The target is a GAF domain-containing protein from Actinomycetota, and the sequence used here may represent a single domain of it. Its binding site spans several β-strands and the helices and loops beside them. The binder is an 85-residue minibinder.

Target sequence: MDERQQLAVEALRNETTLPGLLHAATRELVEVVDGLACTISRVVGDVLIQVAEHARDGRTLVLGHGYLISDFPLTGTALQQAQPKLVSLLDPNPDPREAVLLAELKLDSLLMLPLLGPAGPWGLAEIYVNGRRFDEKDLARAGVVAAAFGERLANLPAPASAR

Starting binder sequence: MKGLSLREKRELAKEKAQEIDPDAEVEVELSEDGKRTTYTLDINGEEIIFIFEGREVFFIVDFDKPNVDPEDIFALLYFAIQLEN

Predicted starting complex, target first:
């Protein structure tokens, strides 16, 4: 594990709240793949709802938007199989539902990365880049961070509460 | 379980929210065109909004400074999704 991946894992391990962990994870996922942006969405029943975002260029994505997982077959497959999936407008026949989203966001390539919790898929990270496709090194580096996210998620301290 | 009234949705959502904050308040509103249902929850002084429109859900909360455990918010959202199904 290289120095950049070690820094990312340590950043996640230092977070003590879910919001802090989410902000660190979106940032670190962008950094380890030299990406442009990342969103994280929470699985809530049959809905996937965006709960965090980070972009190098300061653009806003669609925070707080949710959609039916069944409307996005490739997303559903990624979650069901617990496997990453790749989409790129640089390819001749990208998945049509994801391609519309990429075109609207003006982003070229997407790496979908399931985030696993103790009870199965907790959420989904979506990492974006322009001018290139994601490769196997990107998958491996992002996978290390996703695993660290899942480990920290399972070990977050209970929220403090007043009596 | 389909066909709950706005009053029934409000009462059920309020009961669920009061498991977190006994003083929680909930409003449920339907837009004039009948296409959008909005849940507005006041829990521990935090305003949480869920909006259901067709096949889309919107979720409005200050996630940077939560007064409510985010997992409780997700559980409330799950409950609201069930009321809308």
């Amino acid at each position: 594990m290289d120095e950049r991946q070690q820094l990312a894992v340590e950043a996640l391990r230092n977070e003590t709240t879910l919001p802090g962990l989410l902000h660190a994870a979106t940032r670190e996922l962008v950094e380890v793949v030299d990406g442009l942006a990342c969103t994280i969405s929470r699985v809530v029943g049959d809905v996937l709802i965006q709960v965090a975002e980070h972009a190098r260029d300061g653009r806003t994505l669609v925070l707080g938007h949710g959609y039916l997982i069944s409307d996005f077959p490739l997303t559903g497959t990624a979650l069901q199989q617990a496997q990453p999936k790749l989409v790129s407008l640089l390819d001749p026949n990208p998945d049509p539902r994801e391609a519309v989203l990429l075109a609207e966001l003006k982003l070229d390539s997407l790496l979908m990365l399931p985030l696993l919790g103790p009870a199965g898929p907790w959420g989904l990270a979506e990492i974006y880049v322009n001018g290139r496709r994601f490769d196997e090194k990107d998958l491996a580096r992002a996978g290390v961070v996703a695993a660290a996210f899942g480990e920290r998620l399972a070990n977050l301290p209970a929220p403090a509460s007043a009596r | 379980m389909k066909g709950l009234s706005l009053r029934e949705k409000r009462e059920l959502a309020k009961e669920k929210a009061q498991e977190i904050d006994p003083d929680a308040e909930v409003e449920v509103e339907l837009s004039e065109d009948g296409k959008r249902t909005t849940y507005t929850l006041d829990i521990n002084g935090e305003e949480i909004i869920f909006i259901f429109e067709g096949r889309e859900v919107f979720f409005i909360v200050d996630f940077d400074k939560p007064n409510v455990d985010p997992e409780d918010i997700f559980a409330l959202l799950y409950f609201a999704i069930q009321l809308e199904n």

On the target, V44, V47, I49 and V51 form a hydrophobic patch, with R42, W122 and the helical residues L18 and P19 nearby. Helix 2 of the binder lies across this surface. Strand 4 of the binder pairs with the target backbone at G64 and G66, and the loop preceding it reaches target L68 and D71. Every structure and every effect on binding described here is a computational prediction, not a measurement. Each mutant is made from the current lead, the best design so far, and compared with it.

## Mutant 1: V57K and F59L

The strand 4 mutations V57K and F59L together rank worse than the starting design. Originally, binder V57 rests against target V47, binder F59 covers target I49, V51 and G64, and their backbones hydrogen-bond to target G66 and G64, respectively. In the mutant these bonds disappear and the binder shifts, leaving the lysine against target H65 and the leucine against G64 alone. Disrupted strand pairing probably contributes, although neither mutation can be singled out.

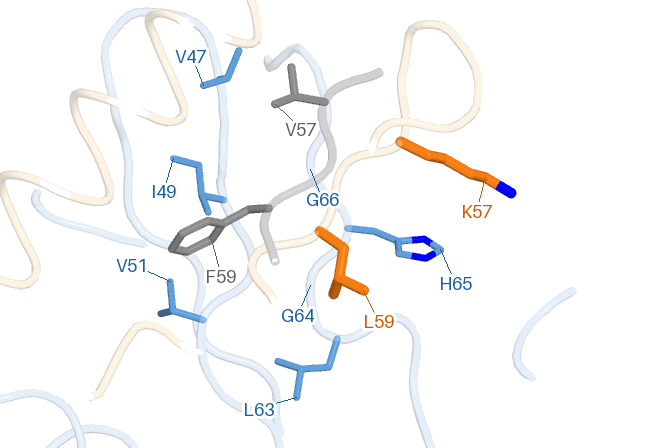
Binder mutations V57K and F59L near target V47, I49, V51 and G64 to G66, with old side chains in gray, new ones in orange and target residues in blue. Dashes in these pictures mark polar contacts in a single prediction; a bond that most other predictions lack is treated as absent in the text.

## Mutant 2: F59Y

F59Y is expected to hurt binding. The tyrosine still touches target I49 and G64, but it exchanges V51 for H65 and G66 and loses the backbone hydrogen bond to G64. The added hydroxyl may suit the hydrophobic patch poorly, moving the ring at the expense of strand pairing. The starting design remains the current lead.

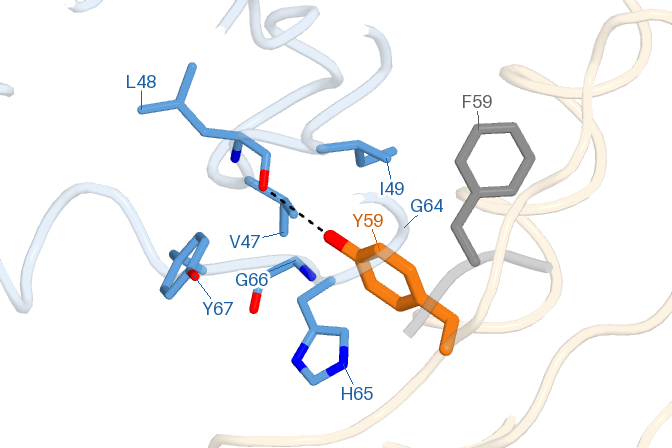
Binder mutation F59Y beside target I49 and the strand from G64 to Y67.

## Mutant 3: P70N

With P70N, predicted affinity decreases sharply. Binder P70, at the beginning of helix 2, sits against target L18 and P19. The mutant cannot be placed reliably on the target, so its contacts are unknown. A polar amide is plausibly a poor partner for these nonpolar side chains.

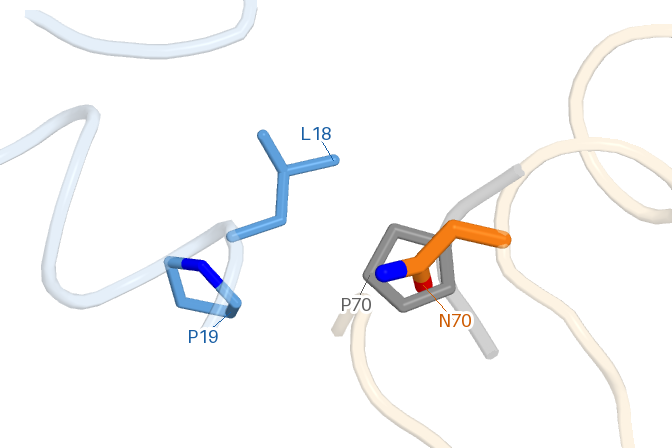
Binder mutation P70N with target L18 and P19.

## Mutant 4: P70L

At the same position, P70L increases predicted affinity sharply. Leucine keeps the contacts with target L18 and P19. Elsewhere, binder F63 gains target L63 and G64, and binder E71 gains target L18, while binder F74 loses target V44. The larger hydrophobic side chain probably fits this surface more fully than proline does, a reading consistent with the asparagine result. P70L is carried forward in the current lead.

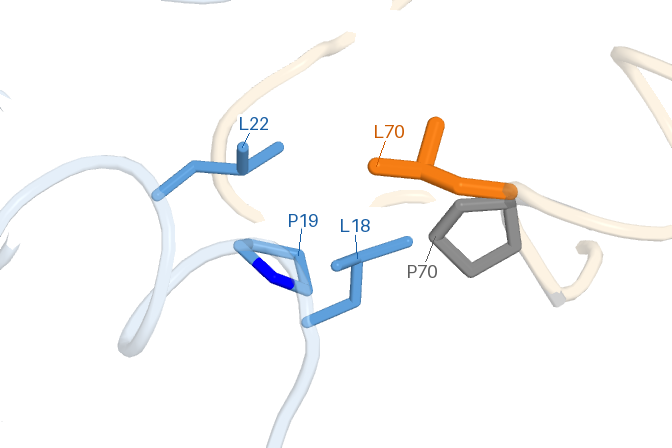
Binder mutation P70L with target L18, P19 and L22.

## Mutant 5: E71M and L77V

Combining E71M and L77V in helix 2 gives a mutant that ranks far worse. Binder E71 forms a salt bridge with target R42 and a hydrogen bond with target W122. Methionine can make neither and retains only the contact with target L18. Valine at binder position 77 still meets target V44 and I49, as leucine does. The lost polar interactions are the most visible explanation, but the shorter valine may also contribute.

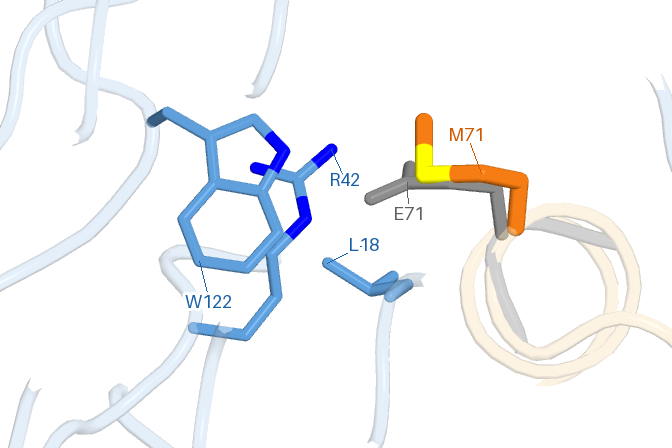
Binder mutation E71M among target L18, R42 and W122.

## Mutant 6: L77W

L77W is expected to hurt binding greatly. Tryptophan touches the same target residues as leucine, V44 and I49, while binder V57 moves from target V47 to G66. These modest changes do not readily explain so large an effect. One possibility is that the bulky indole crowds a space suited to leucine and disturbs the neighboring strand.

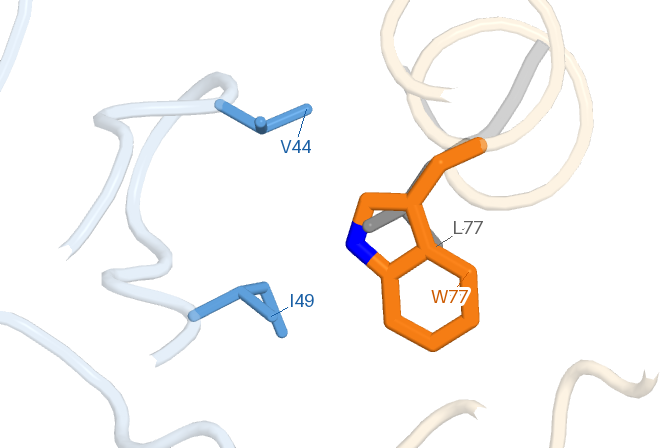
Binder mutation L77W against target V44 and I49.

## Mutant 7: R55L

R55L, in the loop before strand 4, ranks far worse than the current lead. The arginine lies along target L68 and forms a salt bridge with target D71. Leucine preserves the nonpolar contact but offers the carboxylate nothing. The penalty may reflect both the missing salt bridge and the placement of a hydrophobic group near a charge.

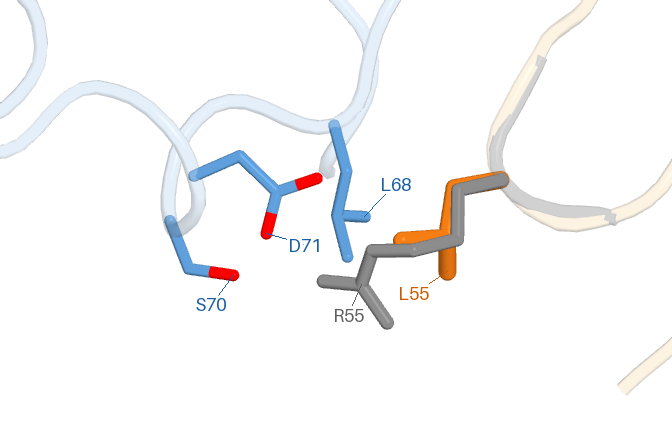
Binder mutation R55L near target L68, S70 and D71.

## Mutant 8: F58N

F58N leaves predicted affinity about the same. In strand 4, the phenylalanine ring leans on target H65. Asparagine hydrogen-bonds to that histidine instead, and binder E56 also settles against it. One kind of interaction appears to compensate for another, so an aromatic ring seems dispensable here. The current lead keeps F58.

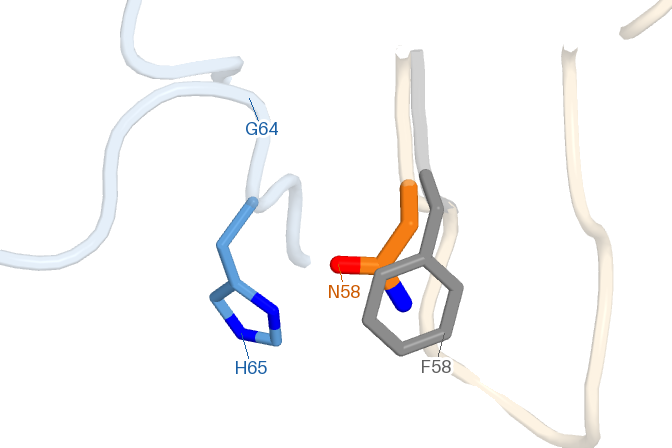
Binder mutation F58N beside target G64 and H65.

## Mutant 9: F74D

Predicted affinity decreases steeply with F74D. Binder F74 projects from helix 2 onto target R42 and V51. Although an aspartate might in principle pair with the arginine, the prediction yields no dependable arrangement of the complex. The likely cost is the removal of a broad nonpolar surface, together with the introduction of a charge beside the hydrophobic patch.

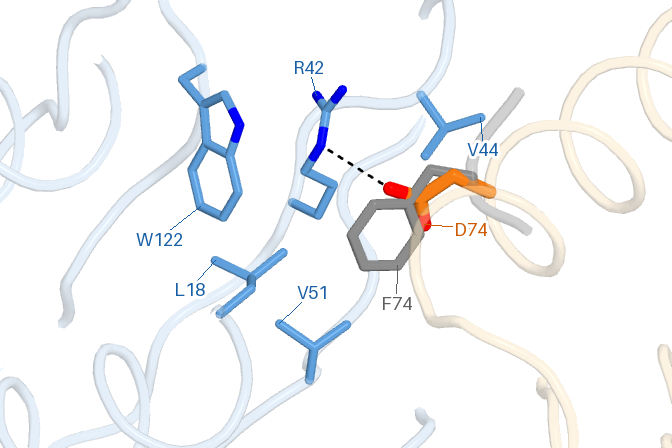
Binder mutation F74D with target L18, R42, V44, V51 and W122.

## Mutant 10: E56Y

The strand 4 mutation E56Y ranks worse. In the current lead, the glutamate hydrogen-bonds to target H65, whereas tyrosine only grazes target G66. The mutant thus seems to give up a polar interaction without finding a surface on which to bury its ring.

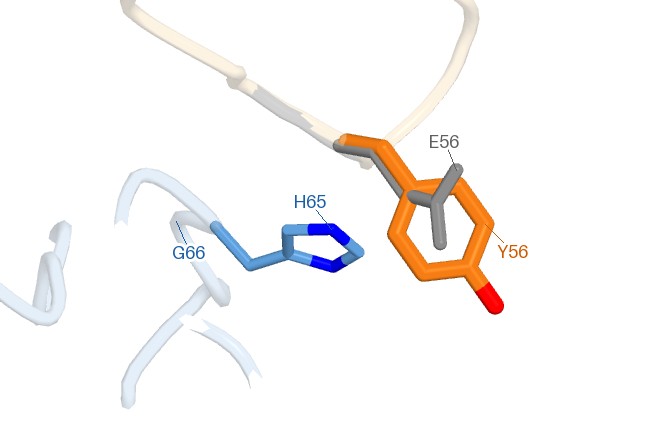
Binder mutation E56Y near target H65 and G66.

## Mutant 11: R55D

R55D is expected to hurt binding. The salt bridge to target D71 gives way to a close approach of negative charges, which should repel. Aspartate nevertheless stays against target L68 and gains a backbone hydrogen bond to it. That bond may help explain why reversing the charge costs less than introducing leucine.

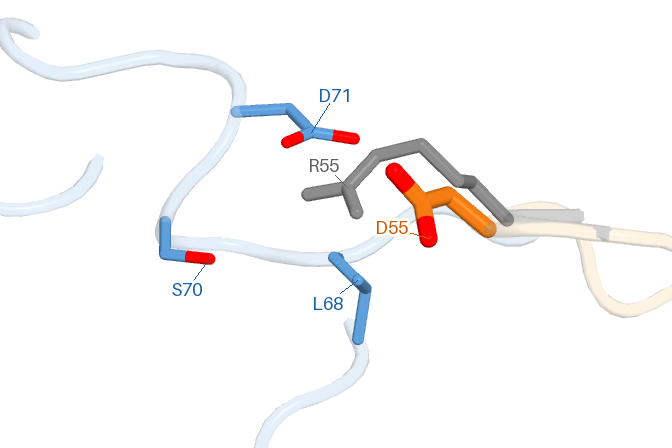
Binder mutation R55D with target L68, S70 and D71.

## Mutant 12: I20V

With I20V, the ranking is essentially unchanged. This position lies in helix 1 of the binder, where neither isoleucine nor valine makes a persistent contact with the target. A conservative change away from the interface would be expected to matter little, and the mutation is not retained.

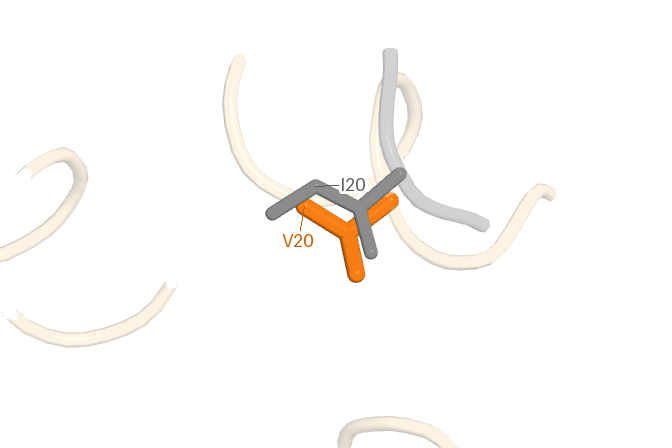
Binder mutation I20V, with no target residue close enough to be drawn.

## Mutant 13: R55G and Y78H

Together, R55G and Y78H decrease predicted affinity. Glycine removes the salt bridge to target D71 and leaves only a faint contact with target L68. In helix 2, histidine occupies the place of tyrosine against target V44 and G45. The loss at binder position 55 is the more evident, but the effects are not separated. Since this pair costs less than R55L alone, the missing salt bridge probably accounts for only part of the leucine penalty.

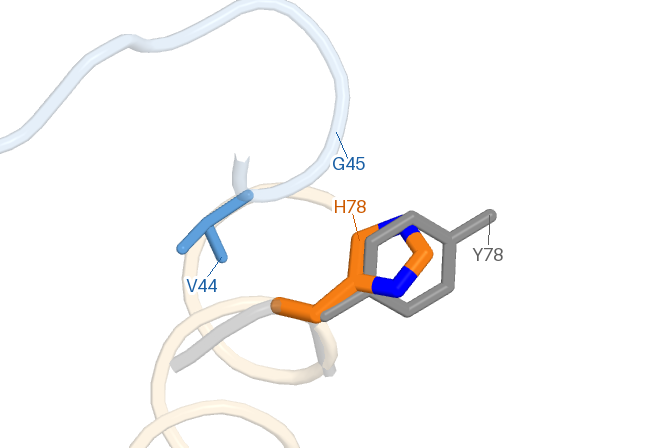
Binder mutation Y78H against target V44 and G45.

## Mutant 14: F59M and N85M

The combination of F59M and N85M is expected to help binding. Methionine at binder position 59 no longer packs against target G64, but it keeps the contact with target I49 and, unlike the earlier leucine and tyrosine, the backbone hydrogen bond to G64. At the binder's C-terminus, N85 scarcely reaches target D46, whereas M85 rests on target L68.

A flexible side chain that preserves strand pairing and an added hydrophobic contact are both plausible benefits, though neither is tested alone. Both mutations join P70L in the current lead.

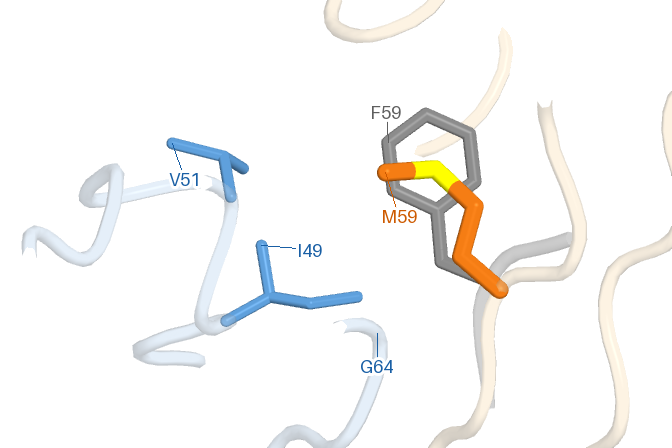
Binder mutation F59M with target I49, V51 and G64.

## Mutant 15: V57A

V57A ranks about level with the current lead. Alanine loses the side-chain contact with target V47 but maintains the backbone hydrogen bond to target G66, and binder R55 gains a backbone hydrogen bond to target L68. Strand pairing may matter more here than side-chain size, or the new bond may offset the lost packing. The current lead keeps V57.

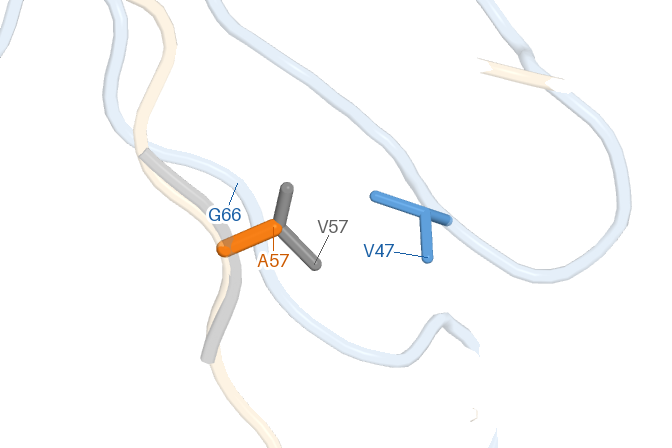
Binder mutation V57A beside target V47 and G66.

## Mutant 16: F74Q and Y78G

Predicted affinity decreases when F74Q and Y78G are combined. Glutamine stays against target R42 and hydrogen-bonds to it, but lacks the phenylalanine's contact with target V51. Where tyrosine covers target V44 and G45, glycine merely brushes V44. Binder L70 also loses target P19. The new hydrogen bond apparently cannot make up for reduced packing along helix 2, although each mutation's share is unknown.

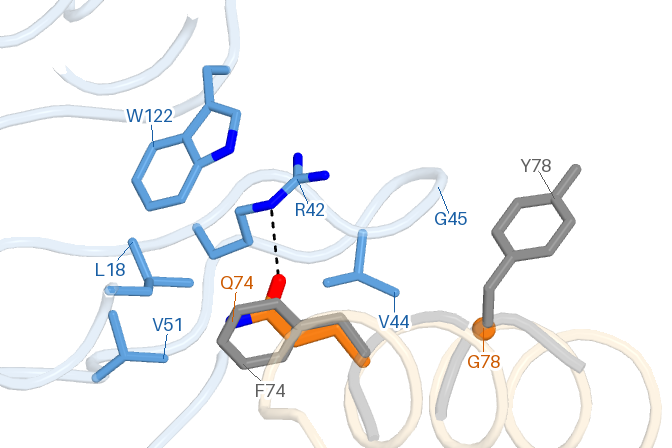
Binder mutations F74Q and Y78G over target R42, V44, G45 and V51.

## Mutant 17: R55N and E56D

R55N with E56D produces no appreciable change in predicted affinity. Asparagine replaces the salt bridge to target D71 with a hydrogen bond, stays against target L68 and adds a backbone hydrogen bond to it. Binder E56 makes only a glancing contact with target G66 in the current lead, and aspartate is similarly marginal near H65 and G66. The result suggests that a neutral hydrogen-bond donor can stand in for arginine, at least in this pairing. Neither mutation is kept.

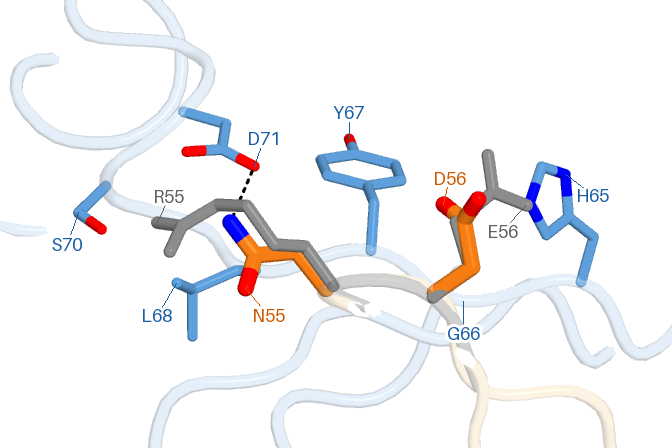
Binder mutations R55N and E56D along target H65 to L68, with S70 and D71.

## What the target favors

The best design is mutant 14, which carries F59M, P70L and N85M. It ranks far better than the starting design, and its interface is predicted with confidence.

Final binder sequence: MKGLSLREKRELAKEKAQEIDPDAEVEVELSEDGKRTTYTLDINGEEIIFIFEGREVFMIVDFDKPNVDLEDIFALLYFAIQLEM

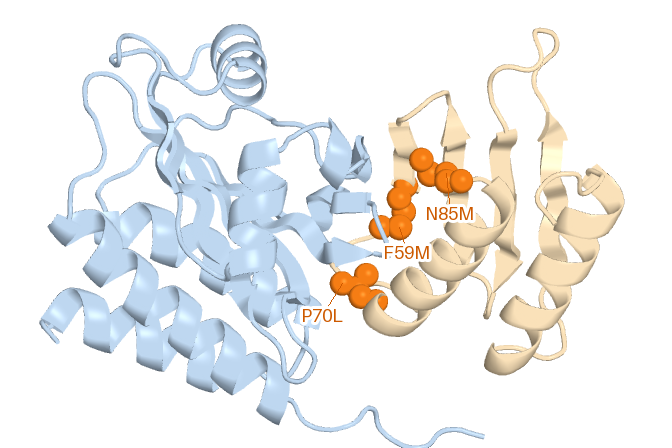
The final complex, with the target in pale blue, the binder in pale orange and the side chains of F59M, P70L and N85M as orange spheres.

The predictions favor a largely hydrophobic face on binder helix 2. Leucine at position 70, against target L18 and P19, gives the clearest gain. Phenylalanine at 74 covers target R42 and V51, while binder L77, Y78 and the untested I81 surround target V44. Within this face, binder E71 supplies a polar partner for target R42 and W122. Changes to avoid are asparagine at 70, aspartate at 74 and tryptophan at 77, as well as combinations that remove the glutamate or the aromatic packing.

Along binder strand 4, the favored designs preserve backbone pairing with target G64 and G66. Methionine or phenylalanine at position 59 does so while reaching target I49, whereas the mutants that lose this pairing rank worse. Position 57 accepts valine or alanine, position 58 accepts phenylalanine or asparagine, and position 56 fares better with an acidic residue than with tyrosine.

At the edge of the site, the predictions favor a side chain at binder position 55 that can donate a hydrogen bond to target D71, such as arginine or asparagine, and disfavor leucine or aspartate. Methionine at binder position 85 adds nonpolar contact with target L68 and is favored in combination with methionine at 59.